A nanobody against an Alteromonas HPF/RaiA protein

The target is a ribosome-associated protein of the HPF/RaiA family from Alteromonas, possibly a single domain of it. The site is a largely helical surface, bordered by strand and loop, where aromatic side chains lie beside charged ones.

Target sequence: MHIKINSRDFSVTPALGKFIDEKMKFALSRYSQRIRVAELTLKDINGPRGGIDKQCTIKMKLNQFKTLVVEDTSEDAYESITACCQRAKRRIERHFNRARSQSRRPSHAQI

Starting nanobody: DVQLQASGGGSVQAGGSLRLSCVASQNISSFTIMGWYRQVPGSQRERVALIIDNMRLYAGSVEGRFTISRDNAKNSIYLQMNNLKPEDSAVYYCRATSDNRYWGQGTQVTVSS

Here is the predicted structure of the unmutated complex.
């Protein structure tokens, strides 16, 4: 699994980059052989009034042509990254559990 | 739902100290993120200090002066603020995150020259 980090409209400090790498590995390492690229993008959604404006998007490019996408937005980049990684973990787990169920459907249908 | 009660704000001269407290209505061990934000009128809320799992993160402007801590038995987190500066004047908000995100009401901190 290759991890890519992108940002728009604000910079990723070394501390933030290390945090992202650690959180993504913790969330996705169980599926590392099934994920070709895990790409995290941080975006400051222009919110001059303040509030929820740090958007984290994780794209999980699987083997073959499937891409899973999750997103979370918060007032702080560390919060949006943390929540987005949790969403990514749940999303990839559901995908492979559903795919495993579909792959086993002939077996379950044989009863 | 979850209630967060922040306290300990007040007025202090520069160089002084304050200790903020935040009490949660449920076990704080259930939150993945707890911490403190602050806001000056007309600006966005900014991160001051967070506890994320076993990590403590501080804004650069407060590192070395502020210490965040938690007490699971009292369902509380604290912010010890030392060597306060006029720039630290703000409303301080307690924050907790699990599957949902919660804010406490603010507590005013005013640091005079």

Residues are numbered sequentially along each chain, without an antibody scheme. All structures and effects on binding come from computer prediction, not measurement. Every swap is made in the nanobody and judged against the baseline, the best design so far.

The first design combines L50V in CDR2 with R95W in CDR3, and is predicted to bind far worse. The binder's Leu50 only grazes the target's Asp76 and Glu79, whereas Arg95 forms salt bridges to Glu75 and Glu79. The variant has no reliable pose. Losing a positive charge beside these acids is the likelier cause, though the swaps are not separated.

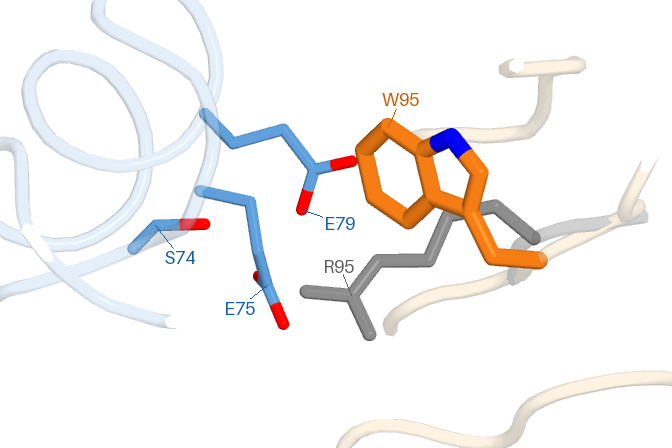
R95W, overlaid on the earlier pose, beside the target's Ser74, Glu75 and Glu79, with the old side chain gray, the new one orange and target residues blue. In every panel, a dashed line is a polar contact in that particular model; some don't hold up in repeat predictions, and the text doesn't count them.

Pairing I33A in CDR1 with T97G in CDR3 underperforms in silico. In the baseline, Ile33 rests against the target's Glu79 and Thr82, and Thr97 hydrogen-bonds to Glu79. The smaller replacements may leave this patch underfilled, but the model cannot place the variant with confidence.

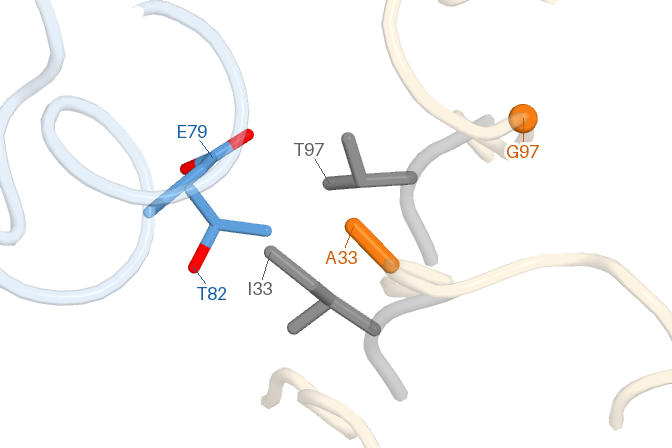
I33A and T97G with the target's Glu79 and Thr82.

Together, L50I and L57F in CDR2 are predicted to destabilize the complex. Leu50 lies at the edge of contact, while Leu57 leans on the target's Tyr78. Earlier branching at 50 or a rigid ring at 57 could spoil the fit; the uncertain pose cannot say which.

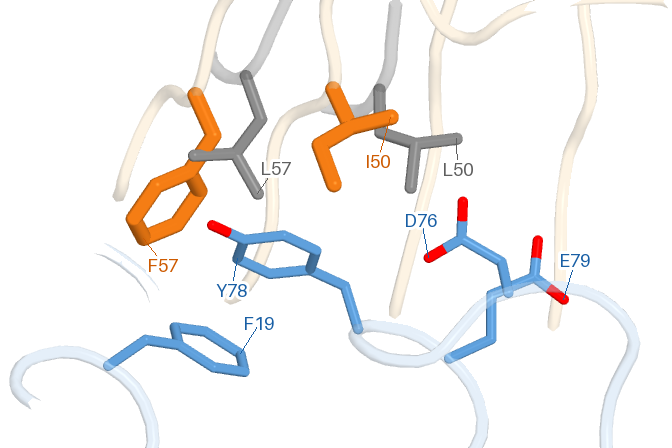
L50I and L57F with the target's Phe19, Asp76, Tyr78 and Glu79.

L57W alone is predicted to bind far worse. No dependable pose emerges, but both aromatic replacements have now fared poorly, suggesting that the space beside the target's Tyr78 suits leucine better than a broad ring.

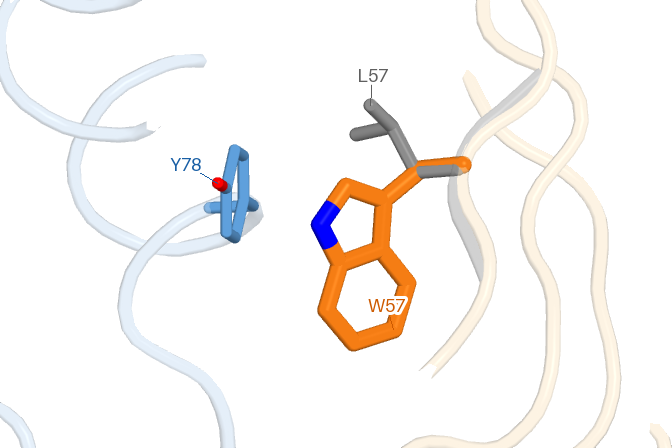
L57W, overlaid on the earlier pose, beside the target's Tyr78.

With R95Y, the design underperforms by a wide margin in silico. Its pose is unresolved, but tyrosine, like tryptophan, cannot replace arginine's salt bridges to the target's Glu75 and Glu79. This single swap supports the inference that position 95 needs its charge.

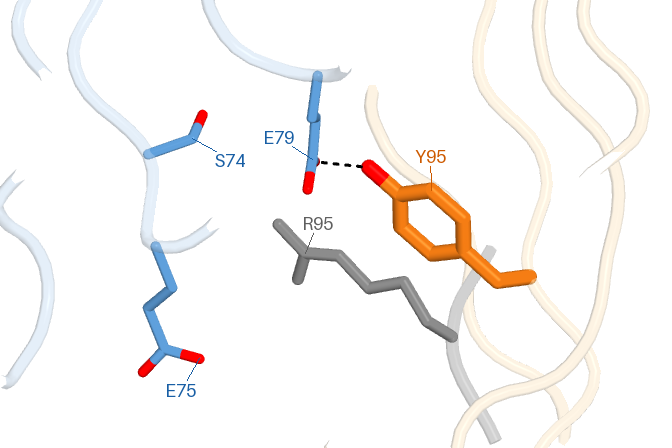
R95Y with the target's Ser74, Glu75 and Glu79.

The combination of I52Y in CDR2 and D99W in CDR3 is predicted to bind worse. Ile52 sits against the target's Phe19 and Thr82, and Asp99 pairs with its Arg90. Crowding at the first position or lost charge at the second could be responsible, and there is no trustworthy pose to decide between them.

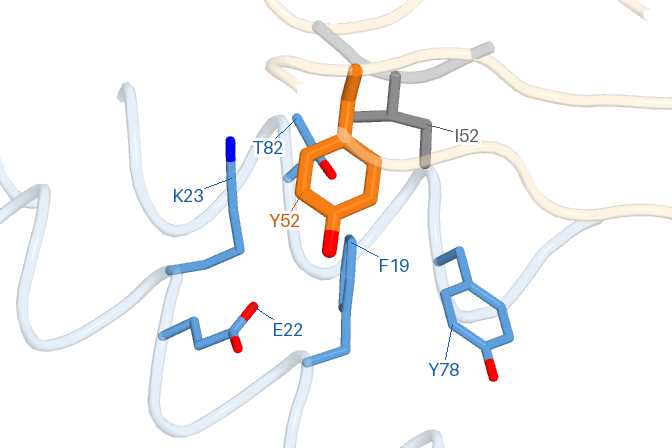
I52Y with the target's Phe19, Glu22, Lys23, Tyr78 and Thr82.

I33Y is predicted to stabilize the complex and becomes the baseline. The tyrosine keeps isoleucine's contacts with the target's Glu79 and Thr82 and also reaches Tyr78, so it probably fills this surface more completely. Nearby, the binder's framework Tyr37 moves its hydrogen bond from Glu79 to Asp76, its Arg101 gains a salt bridge to Glu79, and its Arg95 loses the one to Glu75.

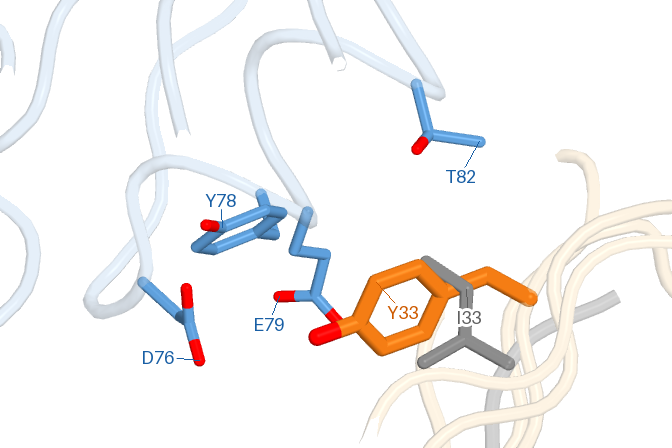
I33Y with the target's Asp76, Tyr78, Glu79 and Thr82.

Adding T32L in CDR1 and T97A in CDR3 outperforms that baseline in silico, and both are kept. Thr32's hydrogen bond to the target's Gln86 gives way to leucine packing against Ala83 and Gln86. Ala97 makes no lasting contact, giving up threonine's hydrogen bond to Glu79, but the binder's Tyr33 and Tyr37 now both bond to that acid, releasing Tyr78 and Asp76 respectively. Added nonpolar contact and the exchange of donors may each help; neither swap is tested alone.

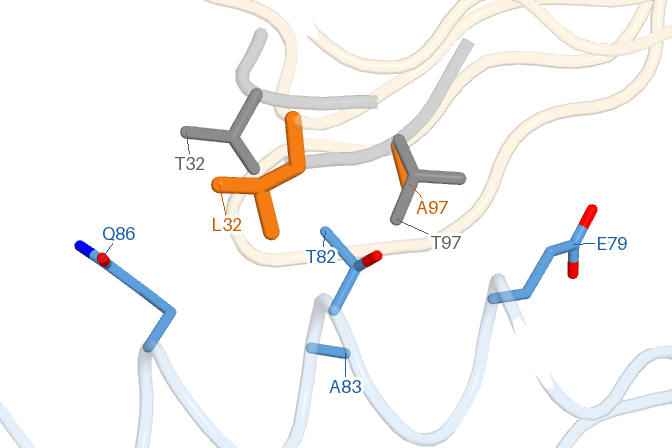
T32L and T97A with the target's Glu79, Thr82, Ala83 and Gln86.

M55Y in CDR2 with R101T in CDR3 is predicted to destabilize the complex. Met55 touches the target's Phe19 and Tyr78; tyrosine keeps only Phe19 and adds a hydrogen bond to Glu22. Threonine forfeits Arg101's salt bridge to Asp72 and its hydrogen bond to the Thr73 backbone, and the binder's Tyr33 loses its bond to Glu79. Removing a long cation from this acidic edge is a plausible cause, though the swap at 55 may contribute.

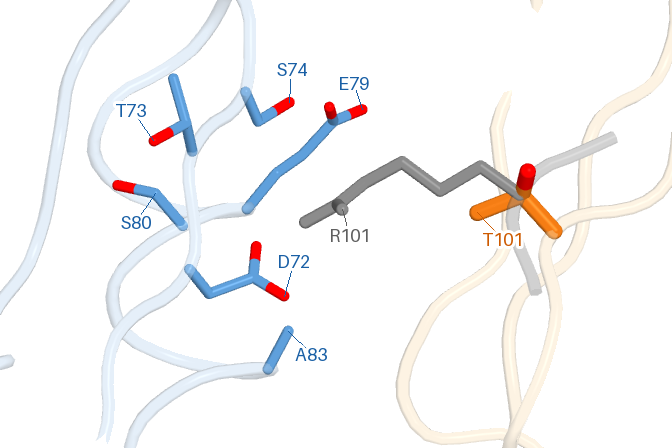
R101T with the target's Asp72, Thr73, Ser74, Glu79, Ser80 and Ala83.

The design carrying S30T in CDR1 and N100R in CDR3 is predicted to bind better and becomes the baseline. Neither position touches the target consistently, before or after, so the contacts do not explain the gain.

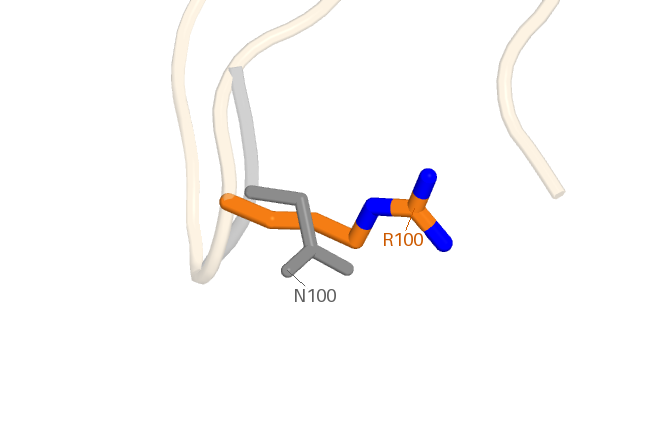
N100R, with no target residue near enough to draw.

N54S and M55F, both in CDR2, leave predicted binding about the same and are not kept. Position 54 stays out of steady contact, while Phe55 retains the target's Phe19 but loses Tyr78. That second contact appears dispensable, which points more toward Arg101 in the earlier M55Y and R101T design.

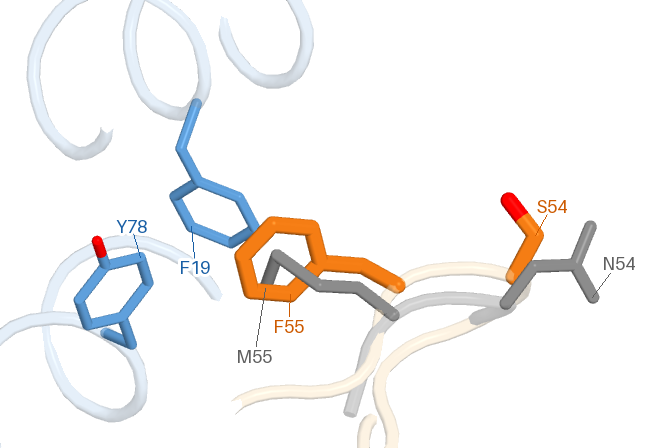
N54S and M55F with the target's Phe19 and Tyr78.

S98V in CDR3 makes no appreciable difference in silico and is set aside. Neither serine nor valine engages the target steadily, so the added nonpolar surface presumably finds no partner.

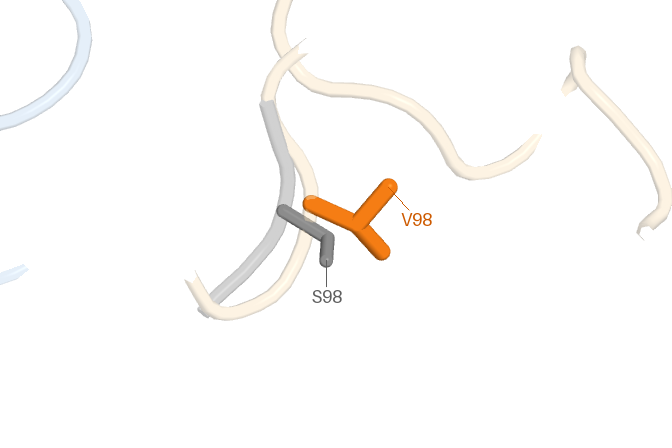
S98V, with no target residue near enough to draw.

Y33A is predicted to destabilize the complex severely. Alanine loses the tyrosine's hydrogen bond to the target's Glu79 and its packing on Glu79 and Thr82. The binder's Arg95 and Ala97 settle against Glu79 while Tyr37 and Leu50 lose their packing there, and its Arg101 approaches the like-charged Arg87 of the target. Tyrosine outranks both isoleucine and alanine here, suggesting that a large side chain at 33 organizes the surrounding interface.

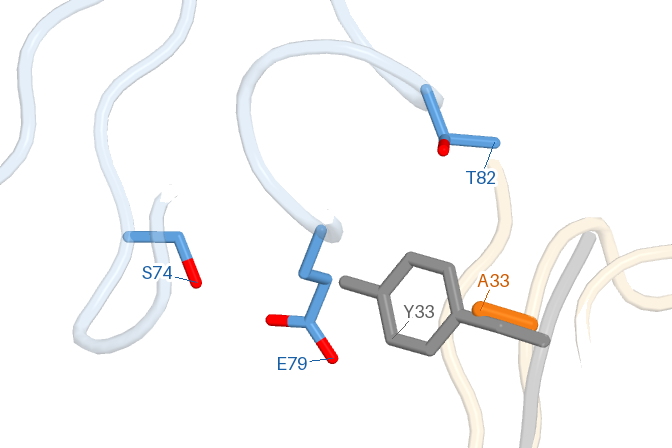
Y33A with the target's Ser74, Glu79 and Thr82.

With D99E, predicted binding is essentially unchanged, and the baseline stands. Asp99 by now scarcely reaches the target's Arg90, and the longer glutamate forms a salt bridge with it. The new pair brings no evident benefit, perhaps because water competes for both charges.

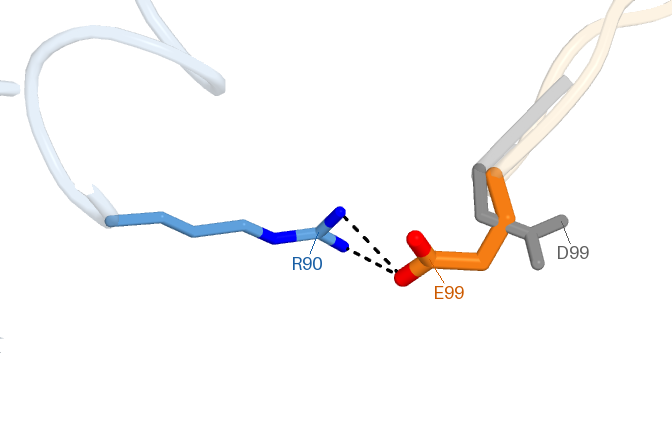
D99E with the target's Arg90.

M55L performs on a par with the baseline in silico and is not adopted. Leucine meets the target's Phe19 and Tyr78 just as methionine does, consistent with a position that accepts several hydrophobic shapes.

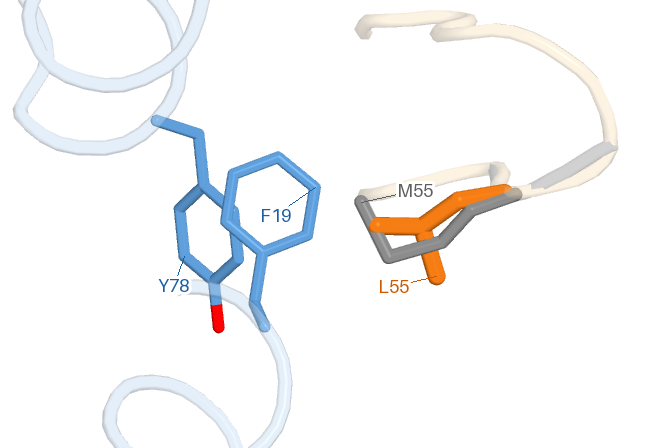
M55L with the target's Phe19 and Tyr78.

I52Y, this time alone, is predicted to bind far worse. Ile52 nestles against the target's Phe19 and Tyr78, but tyrosine leaves both, hydrogen-bonding to Lys23 and lying against Lys23, Thr82 and Gln86. The whole pose shifts, and the binder's Asp53 exchanges its salt bridge to Lys23 for one to Lys89. The ring seems too large for the aromatic patch, and its new contacts apparently do not compensate.

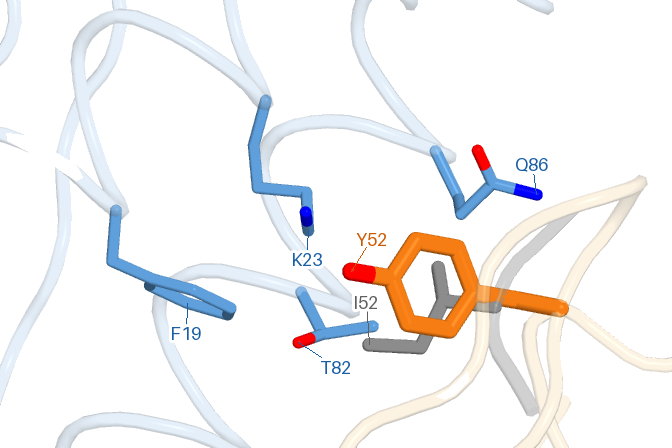
I52Y with the target's Phe19, Lys23, Thr82 and Gln86, the old binder overlaid on the new pose.

The best design carries S30T, T32L, I33Y, T97A and N100R. It is predicted to bind far better than the starting nanobody, with a confidently modelled interface.

Final nanobody: DVQLQASGGGSVQAGGSLRLSCVASQNISTFLYMGWYRQVPGSQRERVALIIDNMRLYAGSVEGRFTISRDNAKNSIYLQMNNLKPEDSAVYYCRAASDRRYWGQGTQVTVSS

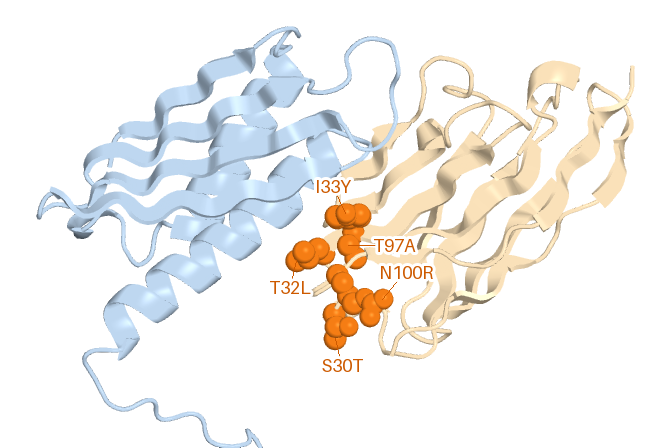
The final complex, with the target pale blue, the binder pale orange and the side chains that differ from the start as orange spheres.

Against this target, the predictions favor a binder that surrounds Glu79 with hydrogen-bond donors and positive charge. Tyr33 and Arg95 have the clearest support, with Tyr37 supplying another donor and Arg95 also pairing with the target's Glu75. The modelled interface extends through salt bridges from the binder's Arg47, Asp53 and Arg101 to Asp76, Lys23 and Asp72 respectively, though none of these is tested alone.

The target's Phe19 and Tyr78 favor medium-sized aliphatic partners, Ile52 and Leu57, while position 55 tolerates methionine, leucine or phenylalanine. Leu32, covering the target's Ala83 and Gln86, is favored in combination with Ala97, and Thr30 with Arg100 helps for reasons the contacts leave open. The predictions argue against aromatic rings at 52, 57 and 95, against shrinking 33 and, less firmly, against removing the charge at 101.